# Nanobody swaps against a mycobacterial DUF3263 protein

The target is a DUF3263 domain-containing protein from Mycobacteriaceae.

Target sequence: MLLQERETTMHLDWYDRGILTFVLGCATGAEPSNDASLAQFGITTPRVMRRFDAVLDAVRSHQFPLDDADLTLVHQAVDYRDHMPRTG

Starting nanobody, numbered sequentially along the chain: QVKLQQSGGGLVQPGGSLRLSCAASESVLDDSYAGWYRQAPGNQRELVATILIDNIKLYADSVKGRFTISRDNAKNTVYLQMNNLEPGDTAVYYCNLRIPGSGGIVEDYWGQGTQVTVSS

Computed backbone of the complex, before any changes:
Amino acid sequence: MLLQERETTMHLDWYDRGILTFVLGCATGAEPSNDASLAQFGITTPRVMRRFDAVLDAVRSHQFPLDDADLTLVHQAVDYRDHMPRTG
Amino acid sequence: QVKLQQSGGGLVQPGGSLRLSCAASESVLDDSYAGWYRQAPGNQRELVATILIDNIKLYADSVKGRFTISRDNAKNTVYLQMNNLEPGDTAVYYCNLRIPGSGGIVEDYWGQGTQVTVSS
Repeated sequence: MLLQERETTMHLDWYDRGILTFVLGCATGAEPSNDASLAQFGITTPRVMRRFDAVLDAVRSHQFPLDDADLTLVHQAVDYRDHMPRTG
Repeated sequence: QVKLQQSGGGLVQPGGSLRLSCAASESVLDDSYAGWYRQAPGNQRELVATILIDNIKLYADSVKGRFTISRDNAKNTVYLQMNNLEPGDTAVYYCNLRIPGSGGIVEDYWGQGTQVTVSS
């Protein structure tokens, strides 16, 4: 028995928005330096990139109706990821 | 069967704070995602905050910057910290837990509801 739910526009927490904007501040095809990642988040670049990917995957799989600013940010982040060289 | 027991809530003046708790009867939070919903009289229930796998958090625009969802897996408890409360936050708050079950079925559990009243 499902209750009726109001459709609600959602937004990401400030930390994860920060992760996305930080990575997007890099040139196409580049990642942040470890020094920059440590300065901003206290974690290494591989950990920043793992969080970046996790945020994108979670948003995509759950299909939350995001506000316009976060939707734009996520689209930009997906485009960035699509242009990264494959390493593996 | 997982049971969700809510606590917290009550009457508070505008600008005040409350912390809602939602305790699960089993150790299931590691593999689940949780949400807080609210329903004011005459309105549909609305999602307020949700916490996903890896603690990815999303909030409704109406509560951003004021509410914080969190969980303590050792205590099997999900929390909603509500700061700078407004009369428009007056509602019954429900916690929700969604747990992947066997065969790809997601099991959906609801707490009993906790009244929050913000009144001058």

All structures and binding effects here come from computation rather than measurement.

## CDR1 and CDR2 along the target's strand and helix

Trial 1. Binder Y33 rests against target H62, while binder Y59 packs on target H11 and pairs with its backbone. What do Y33F and Y59M do?

Result: The modelled interaction gets weaker, so the starting design remains the parent, the best design so far. F33 still touches H62. M59 keeps the backbone pairing and adds a backbone hydrogen bond to H11, but no longer packs on it. Binder D61 gains a hydrogen bond to target T9, while binder Y37 and L58 lose contact with target E5 and H11, respectively. Reduced packing around H11 may be the cost.

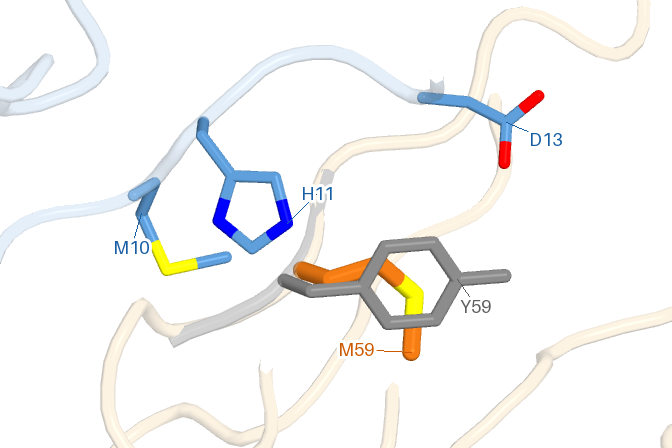
Y59M beside target M10, H11 and D13, with the old side chain gray, the new one orange and target residues blue. These views use one predicted model apiece and draw its polar contacts as dashes; only those that persist from model to model count as bonds in the text.

Trial 2. Binder I56 lies on A54 and V55 of a target helix, and binder Y33 on target H62. How does Y33L with I56Q fare?

Result: The modelled interaction is much weaker, and the binder has no reliable placement. A polar glutamine plausibly suits that nonpolar patch poorly, though Y33L could also contribute.

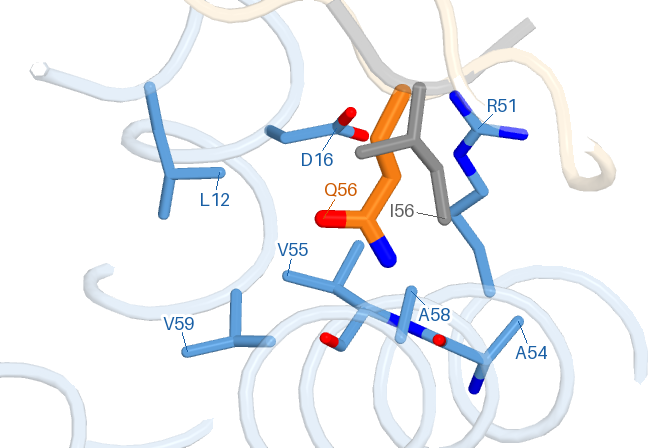
I56Q overlaid on the parent's pose, near target A54, V55 and A58.

Trial 3. Binder L58 nestles among target M10, H11, L12 and F64, and binder I56 covers target A54 and V55. What follows from I56R and L58F?

Result: Together they greatly weaken the modelled interaction, leaving the pose uncertain. Arginine brings charge to a nonpolar surface and phenylalanine may crowd its neighbours; either could be responsible.

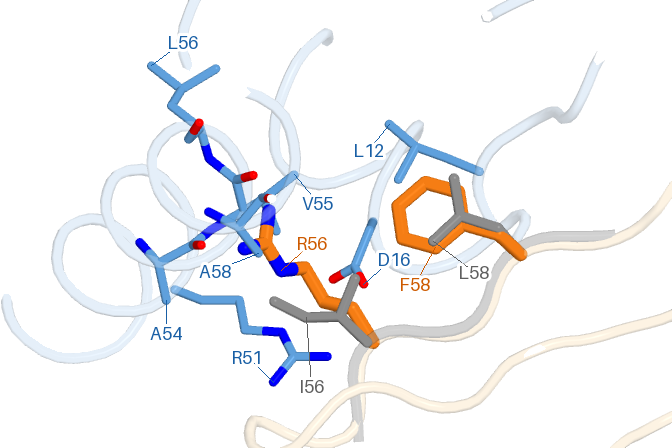
L58F and I56R overlaid on the parent's pose, near target L12, A54 and V55.

Trial 4. I56V trims one carbon from the side chain on target A54 and V55, and Y59K replaces the ring on target H11. What is the effect?

Result: Again the modelled interaction gets far weaker, with no dependable pose. Valine may be too short to fill the contact, but this trial cannot separate it from the lysine.

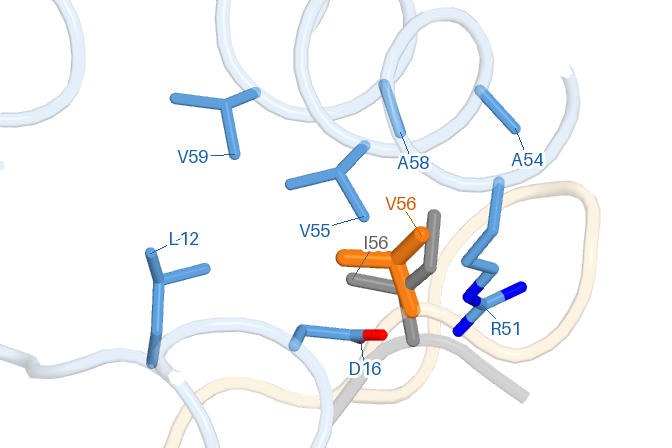
I56V with target A54, V55 and A58.

Trial 5. What if Y33H changes the ring against target H62 while I56W enlarges the residue on target A54 and V55?

Result: A much weaker modelled interaction follows, and the docking is unresolved. Every trial changing binder I56 has now lost the pose, suggesting a need for isoleucine's particular shape, although each included a second swap.

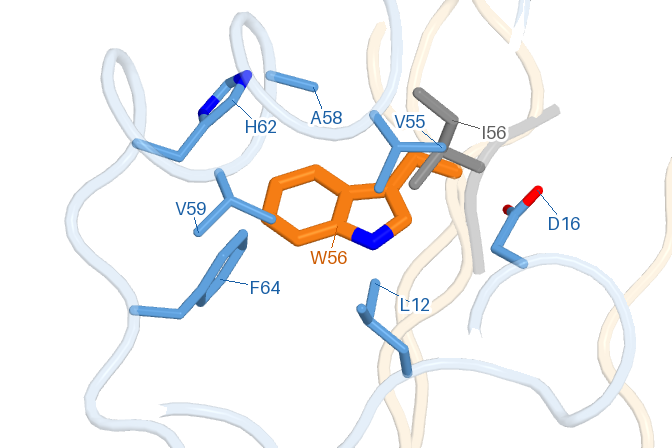
I56W overlaid on the parent's pose, near target V55, A58 and F64.

## Polar contacts at target H62, R51 and D13

Trial 6. Binder Y33 touches target H62, and the backbone of binder D54 hydrogen-bonds to target R51. How do Y33R and D54E compare with the parent?

Result: The modelled interaction gets stronger, and both swaps enter the new parent. R33 packs on target F64 as well as H62, and E54 keeps the bond to R51. Binder L47 also reaches F64, while binder Y37 leaves target E5. Better coverage of F64 may help, but neither swap is tested alone.

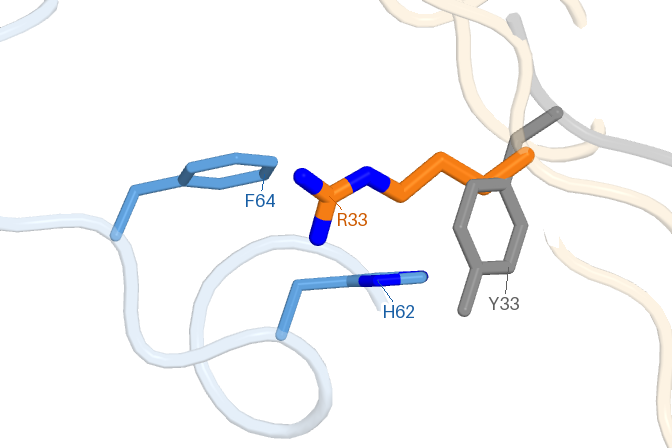
Y33R with target H62 and F64.

Trial 7. Binder K57 packs on target D13 and pairs with its backbone, next to binder I56 on target A54 and V55. What happens with I56F and K57I?

Result: The modelled interaction weakens sharply, and no convincing pose emerges. Besides putting a rigid ring at position 56, the pair removes a positive charge beside the acidic D13. Both could be costly.

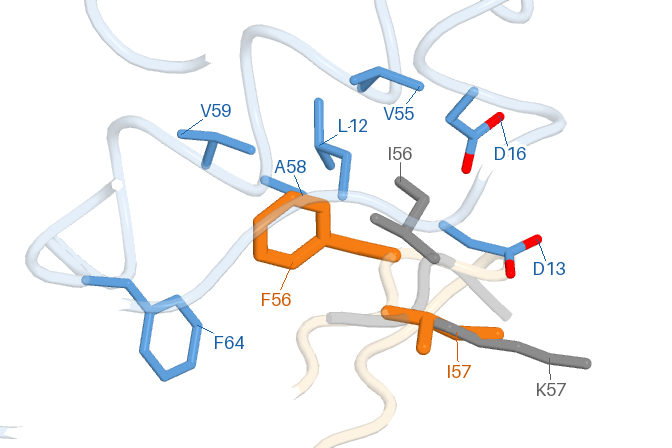
I56F and K57I overlaid on the parent's pose, near target D13, V55 and A58.

Trial 8. Binder N55 only grazes target R51, whereas binder K57 sits against target D13. Where do N55W and K57E lead?

Result: They give a far weaker modelled interaction and an uncertain placement. Glutamate could be repelled by D13, and tryptophan may be hard to accommodate in the CDR2 turn.

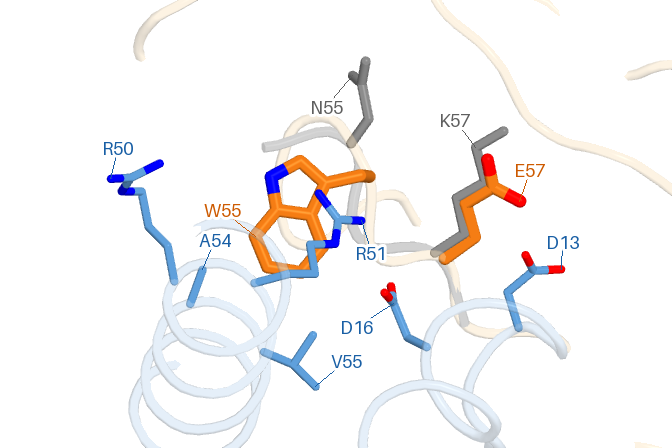
K57E and N55W overlaid on the parent's pose, near target D13, D16 and R51.

Trial 9. Binder E54 bonds to target R51 through its backbone. Binder Y59 pairs with target H11 and, in this parent, packs on both H11 and D13. What do E54W and Y59K bring?

Result: The modelled interaction is weaker, so the parent stands. W54 retains the R51 bond and adds packing on target A54. K59 keeps its H11 contacts and trades packing on D13 for a salt bridge. The contacts do not explain the decline, though tyrosine's broad ring may be missed. Because K59 permits a pose here, I56V becomes the likelier cause in trial 4.

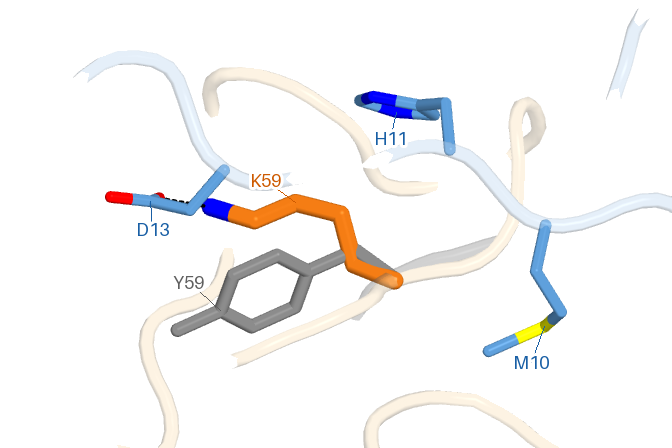
Y59K with target M10, H11 and D13.

## The patch formed by target M10, L12 and F64

Trial 10. Binder D30 has no consistent target contact, while binder L58 touches target M10, H11, L12 and F64. What is the effect of D30G with L58I?

Result: This pair strengthens the modelled interaction and is carried forward. G30 likewise makes no lasting contact. I58 keeps M10, L12 and F64 but releases H11, and binder D61 gains packing on target T9, M10 and D67. Isoleucine's branching may suit the strand-like backbone here, or glycine may relax CDR1; the credit cannot be divided.

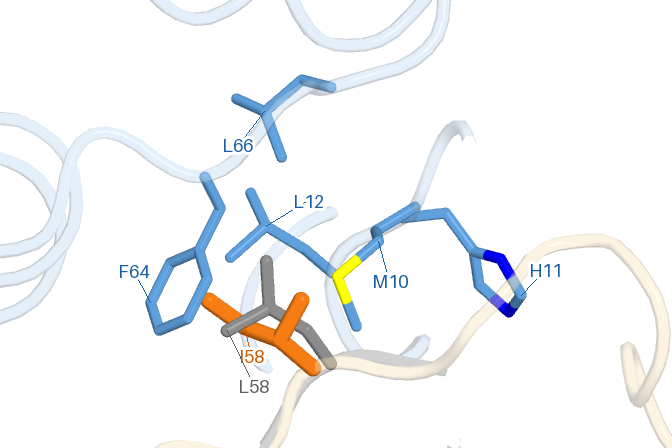
L58I with target M10, H11, L12 and F64.

Trial 11. Binder K57 pairs with target D13, and binder I58 packs on target M10, L12 and F64. How do K57W and I58P fare?

Result: The modelled interaction becomes much weaker, without a trustworthy pose. Proline may distort the backbone between two residues that pair with the target, while tryptophan removes the charge near D13.

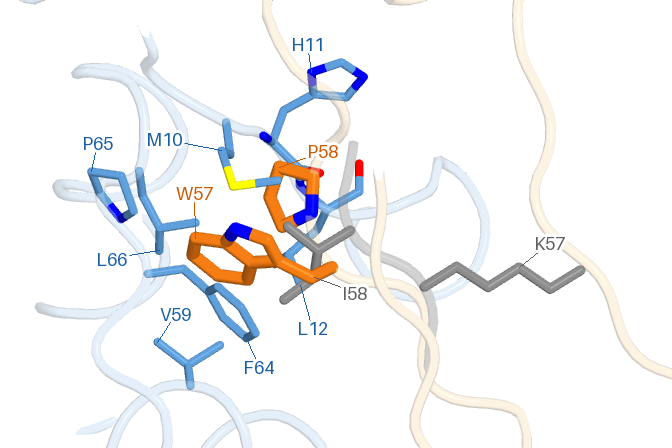
K57W and I58P overlaid on the parent's pose, near target M10, L12 and F64.

Trial 12. What about K57Y and I58Y, which replace the lysine on target D13 and the isoleucine on target M10, L12 and F64?

Result: Far weaker is the verdict on the modelled interaction, and the pose is again unsettled. Tyrosine may be too bulky for the nonpolar patch. Every replacement of binder K57 has also accompanied a lost pose, so either position could account for this.

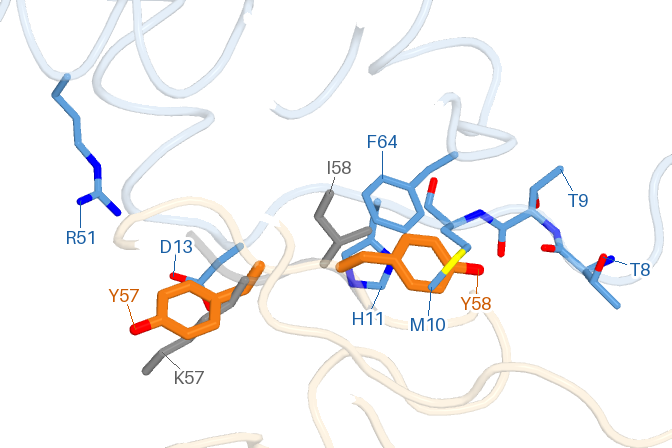
I58Y and K57Y overlaid on the parent's pose, near target M10, D13 and F64.

## The rim around target H62, F64 and R51

Trial 13. In the current parent, binder R33 hydrogen-bonds to target H62 and packs on H62 and F64. Binder N55 just brushes target R51. What do R33Q and N55Y change?

Result: The modelled interaction gets weaker. Q33 keeps the hydrogen bond but packs on neither residue, and binder L47 also loses F64. Y55 forms a backbone hydrogen bond to R51. Lost packing on H62 may matter, as may the bulkier residue in the turn.

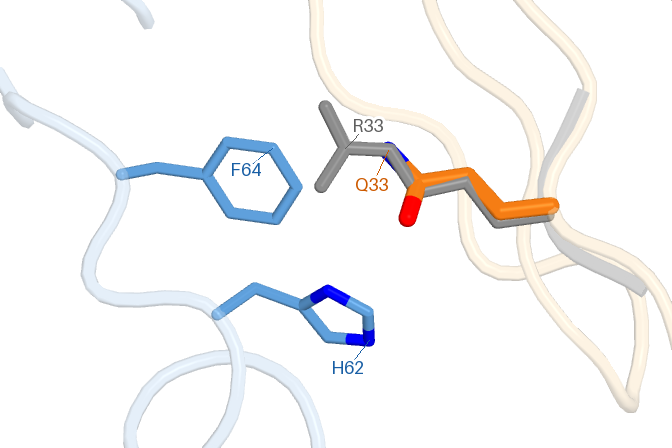
R33Q with target H62 and F64.

Trial 14. Binder R33 contacts target H62 and F64, and binder I58 contacts target M10, L12 and F64. What happens with R33K and I58W?

Result: The swaps leave the modelled interaction much weaker and the binder's position in doubt. All three aromatic residues tried at position 58 have coincided with a lost pose, which points to crowding, though R33K is not cleared.

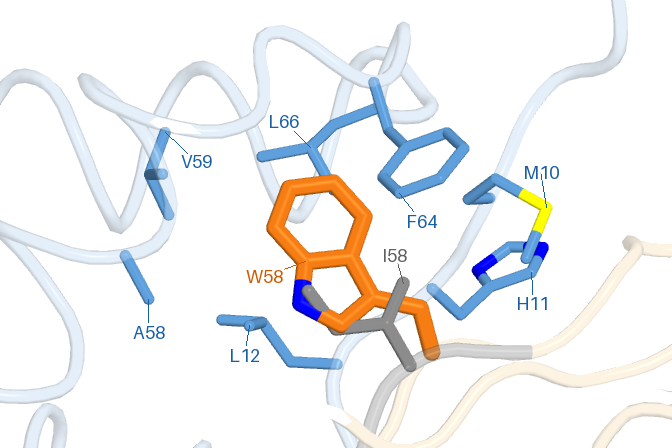
I58W with target M10, L12 and F64.

Trial 15. In this parent, binder E54 makes a salt bridge with target R50 alongside its backbone bond to R51. Binder I58 sits on target M10, L12 and F64. How do E54L and I58M compare?

Result: The modelled interaction is about unchanged, and the parent is kept. L54 loses the salt bridge but holds the R51 bond. M58 covers the same patch plus target H11, while binder D61 loses target M10. Flexible methionine apparently fits, and the salt bridge seems dispensable, unless opposing effects cancel.

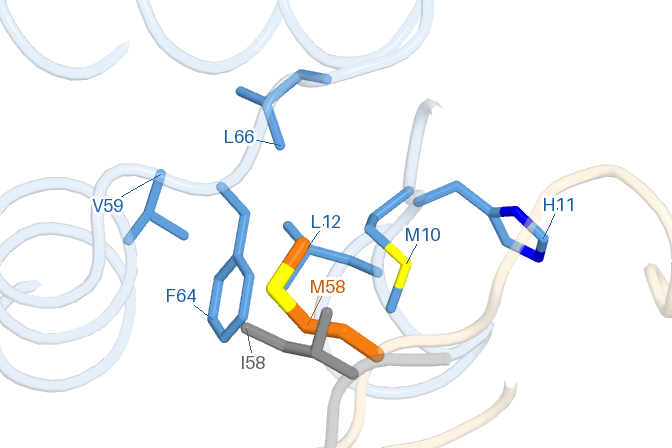
I58M with target M10, H11, L12 and F64.

Trial 16. Binder L29 makes no regular target contact, while binder R33 bonds to target H62 and packs on H62 and F64. What do L29I and the charge reversal R33E do?

Result: The modelled interaction grows stronger, and both swaps are kept. I29 also has no steady contact. E33 gives up F64 but retains both the hydrogen bond and the packing on H62. Since arginine and glutamate each appear in improved designs, engaging H62 may matter more than charge or reaching F64. The contacts alone do not explain the gain, and I29 could act by shaping CDR1.

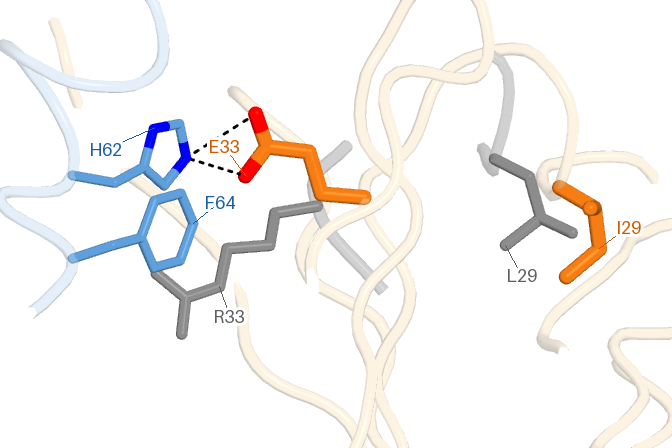
R33E and L29I, with target H62 and F64.

## The whole interface

The best design comes from trial 16 and carries L29I, D30G, Y33E, D54E and L58I. Its modelled interaction is far stronger than the starting design's, and its interface is predicted with confidence.

Final sequence: QVKLQQSGGGLVQPGGSLRLSCAASESVIGDSEAGWYRQAPGNQRELVATILIENIKIYADSVKGRFTISRDNAKNTVYLQMNNLEPGDTAVYYCNLRIPGSGGIVEDYWGQGTQVTVSS

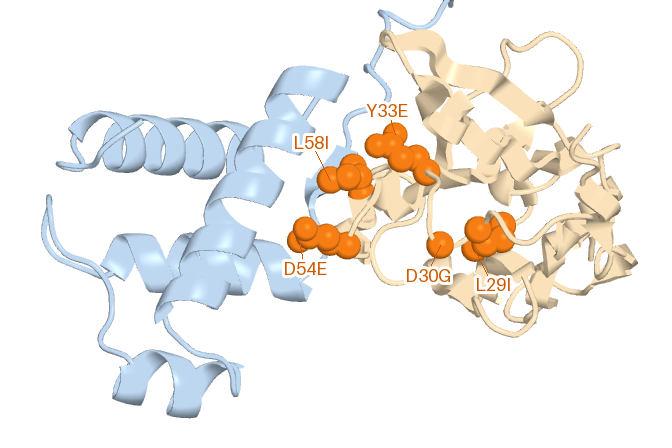
The final complex, with the target pale blue, the binder pale orange and side chains that differ from the start as orange spheres.

The predictions favor an interface built on binder positions 56 to 59, though swaps always came in pairs, so each preference is an inference. Isoleucine at 56 covers target A54 and V55. Lysine at 57 and tyrosine at 59 pack on target D13 and H11 while their backbones pair with those residues. Position 58 suits a medium, non-aromatic hydrophobic side chain against target M10, L12 and F64: isoleucine in the best design, with leucine and methionine also accommodated.

Around this core, binder T50 and L52 cover target F64, and binder L47 and D61 meet target M10. Position 33 does best with a side chain that both hydrogen-bonds to and packs on target H62, here glutamate. Position 54 holds target R51 through its backbone and keeps that bond with varied side chains.

The predictions argue against replacing binder I56, K57 or Y59, putting an aromatic residue or proline at 58, and placing a large ring at 54 or 55.